Designing a minibinder for a bacterial Fe2OG dioxygenase domain-containing protein

Target sequence: MSQQDPWIPIEPDWEAILEKYPNPIQALAEMRTPAPVIRQAYNPAHCEGLTQRFIEKDLMYDQDRHYNNPSVVPTERIDIGTSLGNRGNSPEDFFSHAEETHALFETLFDGYDNPVSTLYENLARLAPGKRIVTAYEPDGRRYGPAIFRIHYGGASYSPHFDSVRWRENRVNYEVYRFEHQLAGILCFQNSEIEGETAQSILHRCLWQPEIAHHITDNTFHQYAAENNIENVQVDLEVGDLYFFNTRCIHEVPGIKGKSPRTVLAIFIGYSPDDDEVFVWA

Starting binder: MKITAEELVEEVIEYLGDNPEALQEFLQLMQNDASGDSQDYFRRRARQIKTPEDAREFLKNHAEDLKDFLQQVQEGMLQHLYEKLVEIVEKYKQ

All structures and outcomes here are computed, so each verdict comes from a prediction and none from a measurement.

Problem: Round 1 makes the swap G36->P in helix 3 of the starting binder, our baseline. What happens?

Solution: Computed binding goes down sharply. The binder's G36 hydrogen bonds through its backbone to target D162, and the proline variant cannot be placed reliably. Proline stiffens the backbone and lacks an amide hydrogen, which may matter in this setting.

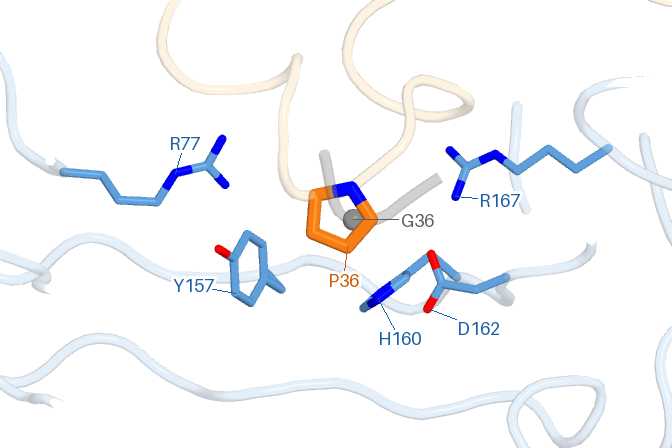
G36->P near target Y157, H160 and D162, with the old side chain gray, the new one orange and target residues blue. These views use one predicted model apiece and draw its polar contacts as dashes; the description keeps to bonds found in a majority of the models.

Problem: Round 2 tries S35->Y in a binder loop. How does it fare?

Solution: It is predicted to destabilize the complex severely. The serine only brushes target H160, F161, D162, R167 and E168. With tyrosine no dependable pose emerges, perhaps because the ring cannot fit among so many neighbors.

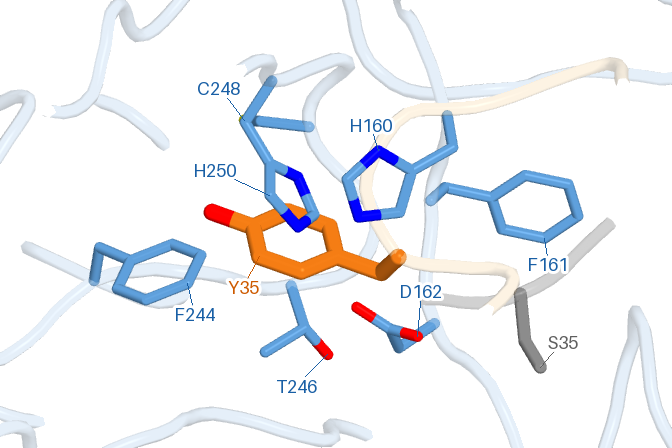
S35->Y near target H160, F161 and D162, with the variant laid onto the earlier design's pose.

Problem: What does H80->Y, in binder helix 5, do in round 3?

Solution: Computed binding falls steeply. The histidine rests against target H213 and T216 and hydrogen bonds to D217. The variant's placement is uncertain, but a longer ring with a different polar tip probably cannot do both jobs.

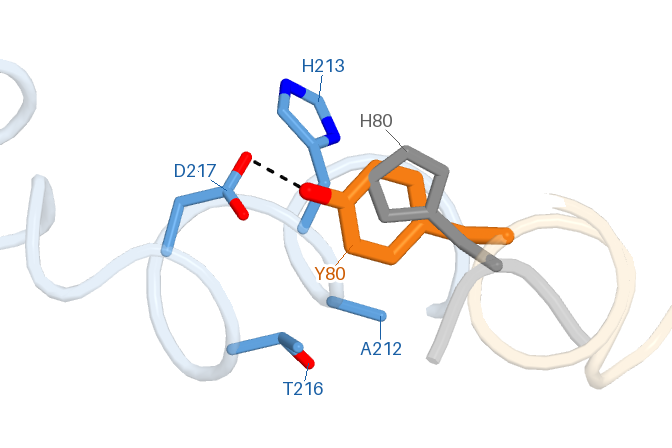
H80->Y with target H213, T216 and D217.

Problem: Round 4 moves one position along, to L81->E. Does computed binding go up or down?

Solution: It goes down. The leucine lies against target T216, whereas the glutamate variant finds no convincing position. A charged group likely suits this spot less well than a nonpolar one.

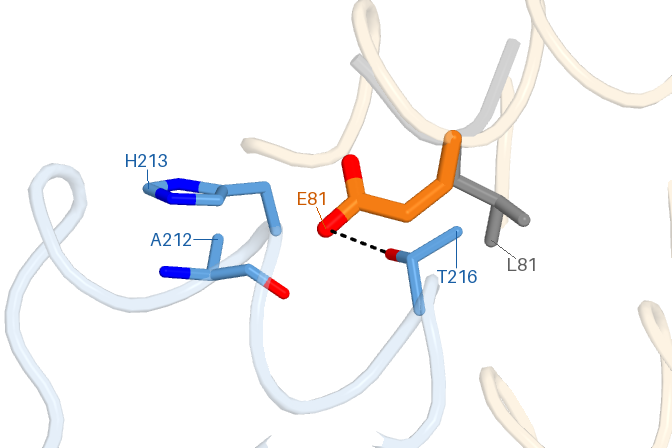
L81->E with target A212, H213 and T216.

Problem: Round 5 combines Q39->N and R43->E in binder helix 3 with F69->L in helix 4. What is the effect?

Solution: Together they are predicted to destabilize the complex greatly, and the pose becomes unreliable. In the baseline, Q39 hydrogen bonds to the side chain and backbone of target S158, R43 bonds to the backbone of target S156, and F69 grazes target G85 and N89. Shorter reach at 39 or reversed charge at 43 could break those bonds, but no single swap can be blamed.

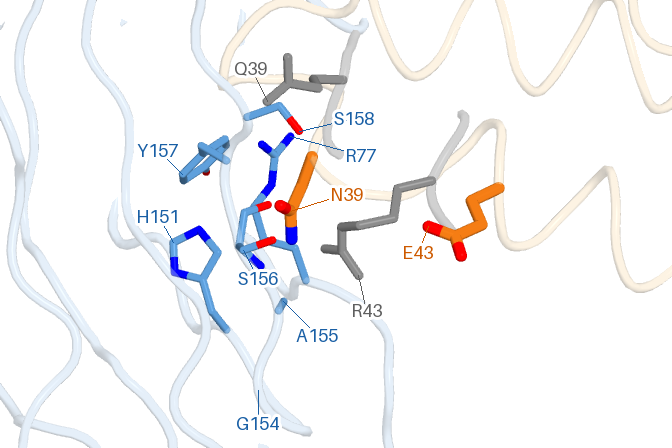
Q39->N and R43->E near target S156, Y157 and S158.

Problem: Round 6 tests E75->H in binder helix 5. What follows?

Solution: Computed binding drops a long way, with no trustworthy pose. The glutamate makes only glancing contact with target N169, so the contacts do not explain the loss.

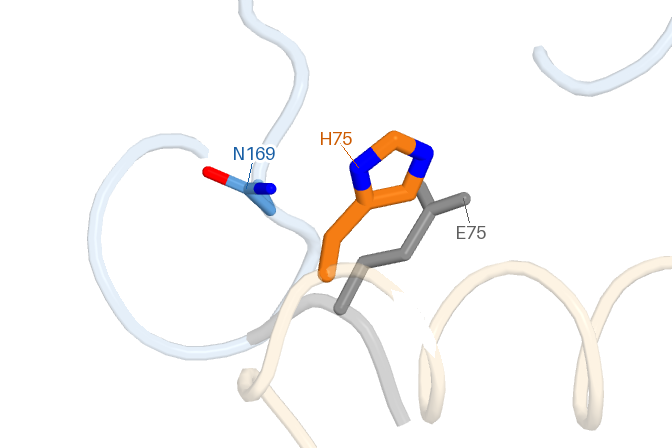
E75->H near target N169, with the variant laid onto the earlier design's pose.

Problem: In round 7, how does Q39->Y affect the complex?

Solution: It is predicted to be strongly destabilizing. The binder's glutamine leans on target H160 while bonding to S158, and the tyrosine variant has no well-defined placement. A rigid ring probably cannot reproduce the hydrogen bonds of a flexible amide.

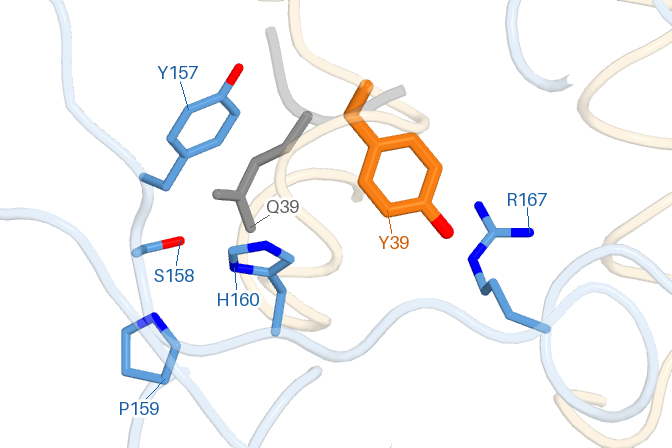
Q39->Y near target S158, P159 and H160, with the variant laid onto the earlier design's pose.

Problem: Round 8 tries L81->F. Which way does computed binding move?

Solution: It goes up sharply. Like leucine, phenylalanine sits against target T216, and its broader nonpolar face may cover that residue better. Elsewhere, binder D33 gains a salt bridge to target R167, and binder M77 shifts from target P209 toward A212 and T216. Binder D68 and L78 lose their packing against target N89 and R167, respectively. F81 joins the baseline.

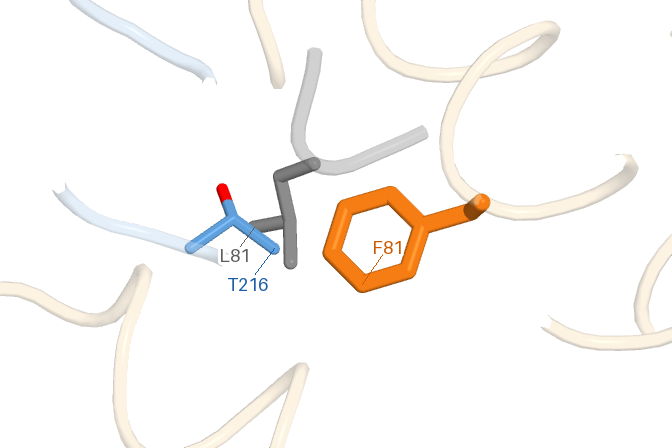
L81->F beside target T216, with the old binder laid onto the new pose.

Problem: What comes of D40->W, in binder helix 3, in round 9?

Solution: Computed binding goes down heavily. Tryptophan keeps the aspartate's contact with target R77 and adds one with Y157, but binder Q39 loses a hydrogen bond to target S158 and binder D37 pulls away from target G85. The ring may displace its neighbors, and it removes a negative charge beside an arginine.

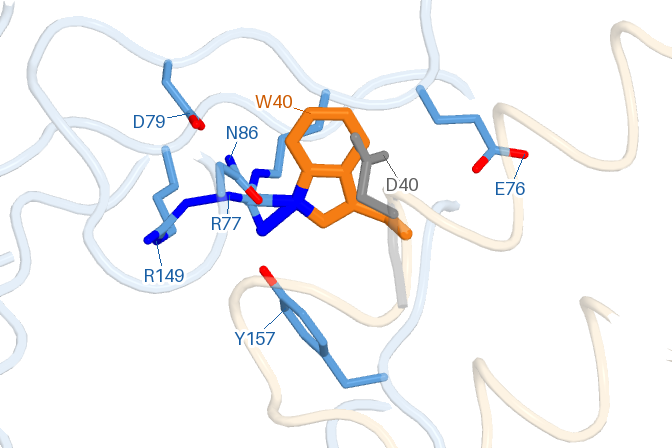
D40->W near target E76, R77 and Y157.

Problem: Round 10 makes the swap D33->Q in binder helix 2. What is the result?

Solution: The prediction is a far less stable complex. Glutamine keeps the backbone hydrogen bond to target R167 and the hydrogen bond to T216, but gives up the aspartate's salt bridge to R167 and its packing against T216. Binder Q72 also loses its bond to target N89. The longer side chain may fit poorly here.

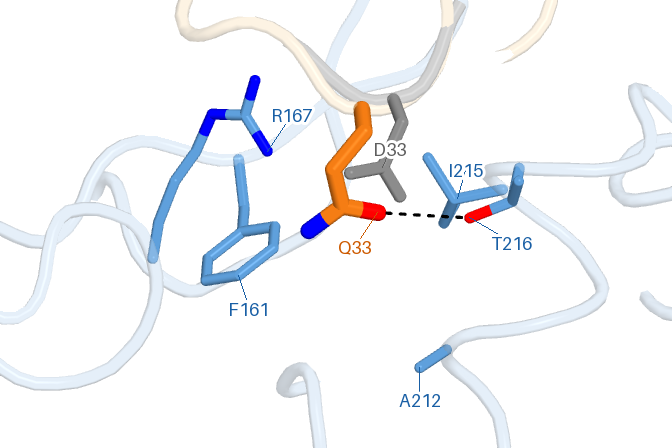
D33->Q with target R167, I215 and T216.

Problem: How does the neighboring swap N32->Q fare in round 11?

Solution: Computed binding declines steeply, and the pose is left in doubt. The asparagine nestles against target T216 and hydrogen bonds to its backbone. Glutamine carries the same amide one carbon farther out, which suggests that reach matters.

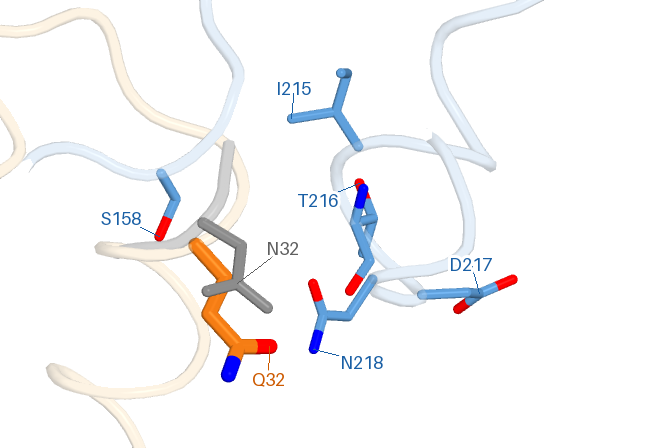
N32->Q near target T216, D217 and N218.

Problem: Round 12 tries M77->E in binder helix 5. What does it do?

Solution: It is predicted to stabilize the complex. Methionine lies against target A212, H213 and T216. Glutamate keeps the A212 contact and hydrogen bonds to the other two, while binder H80 gains packing against T216. This partly polar patch seems to suit a polar tip, and E77 is carried forward.

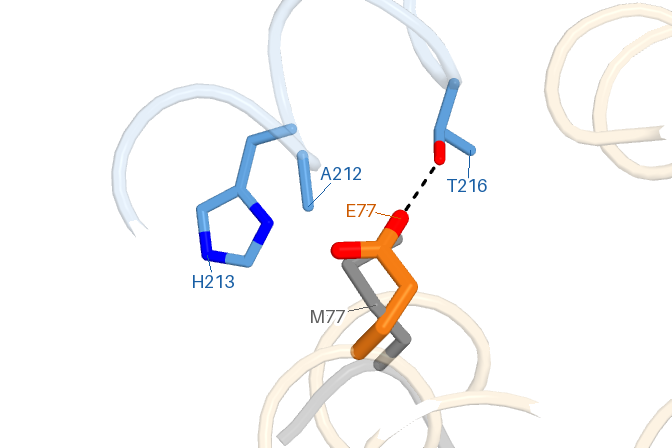
M77->E with target A212, H213 and T216.

Problem: Round 13 tests D33->S. Up or down?

Solution: Computed binding goes up. Serine merely skims target R167, I215 and T216, giving up the aspartate's salt bridge and hydrogen bonds. Binder E77 also loses its new hydrogen bonds, and binder D40 loses one to the backbone of target R77. The contacts do not account for the gain, though a smaller residue may relieve crowding. It does suggest that glutamine's problem in round 10 was more than lost charge. S33 enters the baseline.

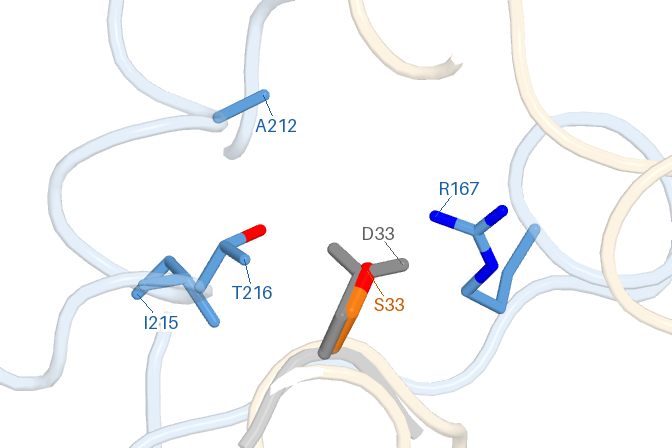
D33->S with target R167, I215 and T216.

Problem: Round 14 applies G36->P to this updated baseline. What happens?

Solution: A large loss of stability is predicted. As in round 1, the glycine's backbone bonds to target D162, and the proline variant cannot be positioned with any certainty.

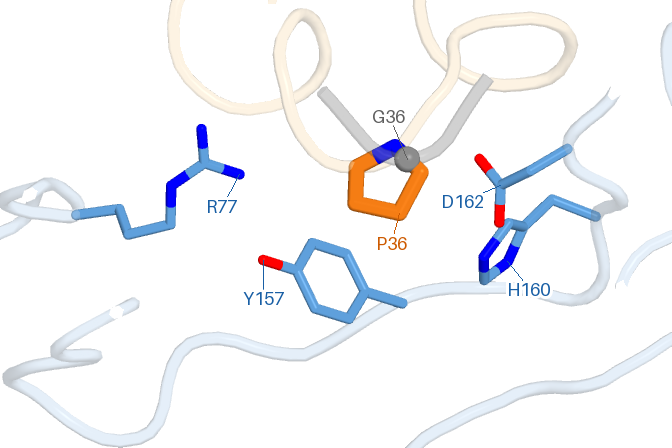
G36->P near target Y157, H160 and D162.

Problem: Round 15 combines G36->P with S38->G in binder helix 3 and Q74->T in a binder loop. What is the outcome?

Solution: The trio is predicted to stabilize the complex. Proline trades the bond to target D162 for packing against Y157 and H160. G38 has no lasting target contact, where serine brushed G85 and N86. T74, like the glutamine before it, stays at the fringe near target W207. Binder S33 gains a hydrogen bond to target T216, binder D37 gains one to the backbone of target N86, and binder Q39 settles against target Y157.

Since proline alone lowers computed binding on the same baseline, one or both companion swaps must matter. Glycine may give the helix enough freedom to accommodate proline, but no variant tests that separately. All three swaps are kept.

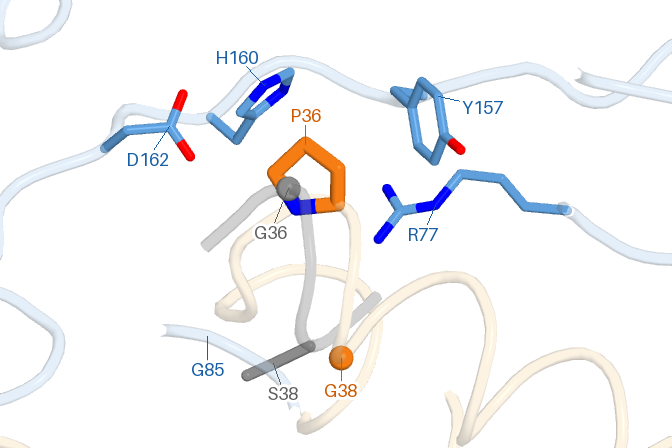
G36->P and S38->G near target G85, Y157, H160 and D162.

Problem: Round 16 makes the swap D40->W on the new baseline. How does it fare?

Solution: Computed binding falls sharply. The aspartate now forms a salt bridge with target R77 and both packs against and hydrogen bonds to Y157. Tryptophan replaces all this with a contact to target E76, and binder Q39 also loses touch with Y157. A small acidic group appears to suit this site much better.

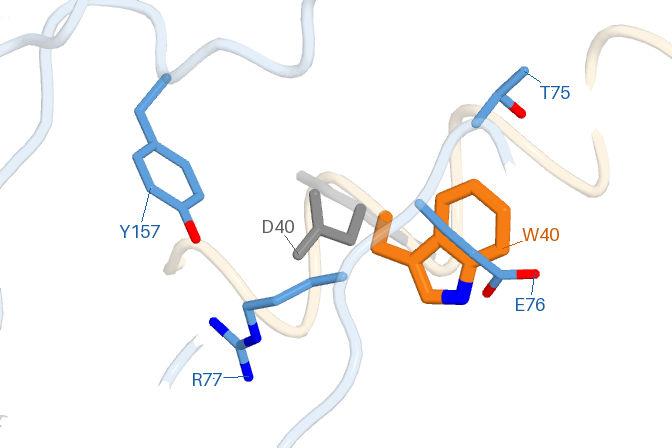
D40->W near target E76, R77 and Y157.

Problem: What does S33->L do in round 17?

Solution: It is predicted to destabilize the complex badly, leaving no credible pose. The binder's serine hydrogen bonds to target T216 and, through its backbone, to R167. Leucine is bulkier and has no polar tip. Taken with the aspartate and glutamine results, this points to a site suited to short, polar residues.

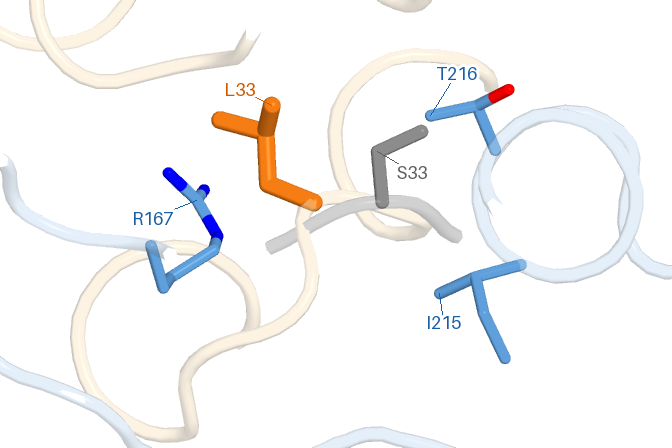
S33->L with target R167, I215 and T216.

The best design overall comes from round 15 and carries D33->S, G36->P, S38->G, Q74->T, M77->E and L81->F. Its computed binding is far above the starting binder's, and its interface is predicted with confidence.

Final binder: MKITAEELVEEVIEYLGDNPEALQEFLQLMQNSASPDGQDYFRRRARQIKTPEDAREFLKNHAEDLKDFLQQVTEGELQHFYEKLVEIVEKYKQ

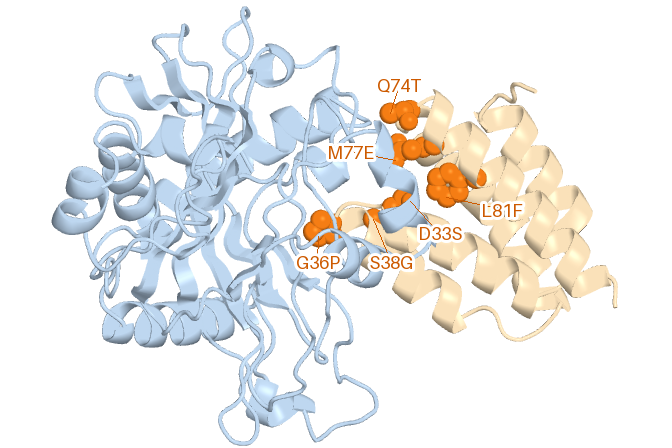
The whole final complex, with the target pale blue, the binder pale orange and side chains that differ from the start as orange spheres.

The predictions favor a binder that surrounds target T216. That calls for an asparagine at binder position 32, a short polar residue at 33, preferably serine, and nonpolar packing from L29 and F81. Nearby, binder H80 hydrogen bonds to target D217 and binder K84 pairs with its charge. Glutamate is favored over methionine at binder position 77, where it ends up against target A212 and in a salt bridge with R167.

Along helix 3, the modelled interface relies on charge pairing and hydrogen bonds. Binder D37 and D40 pair with target R77, binder R44 with target E76, and binder Q39 and R43 bond to target S158 and S156, respectively. Proline at binder position 36 packs against target Y157 and H160, but is favored only in the company of G38 and T74.

The predictions argue against large aromatic rings at binder positions 35, 39 and 40, tyrosine at 80, longer or bulkier side chains at 32 and 33, glutamate at 81 and histidine at 75. Among the swaps tried, added bulk pays off most clearly at 81, where one nonpolar side chain replaces another.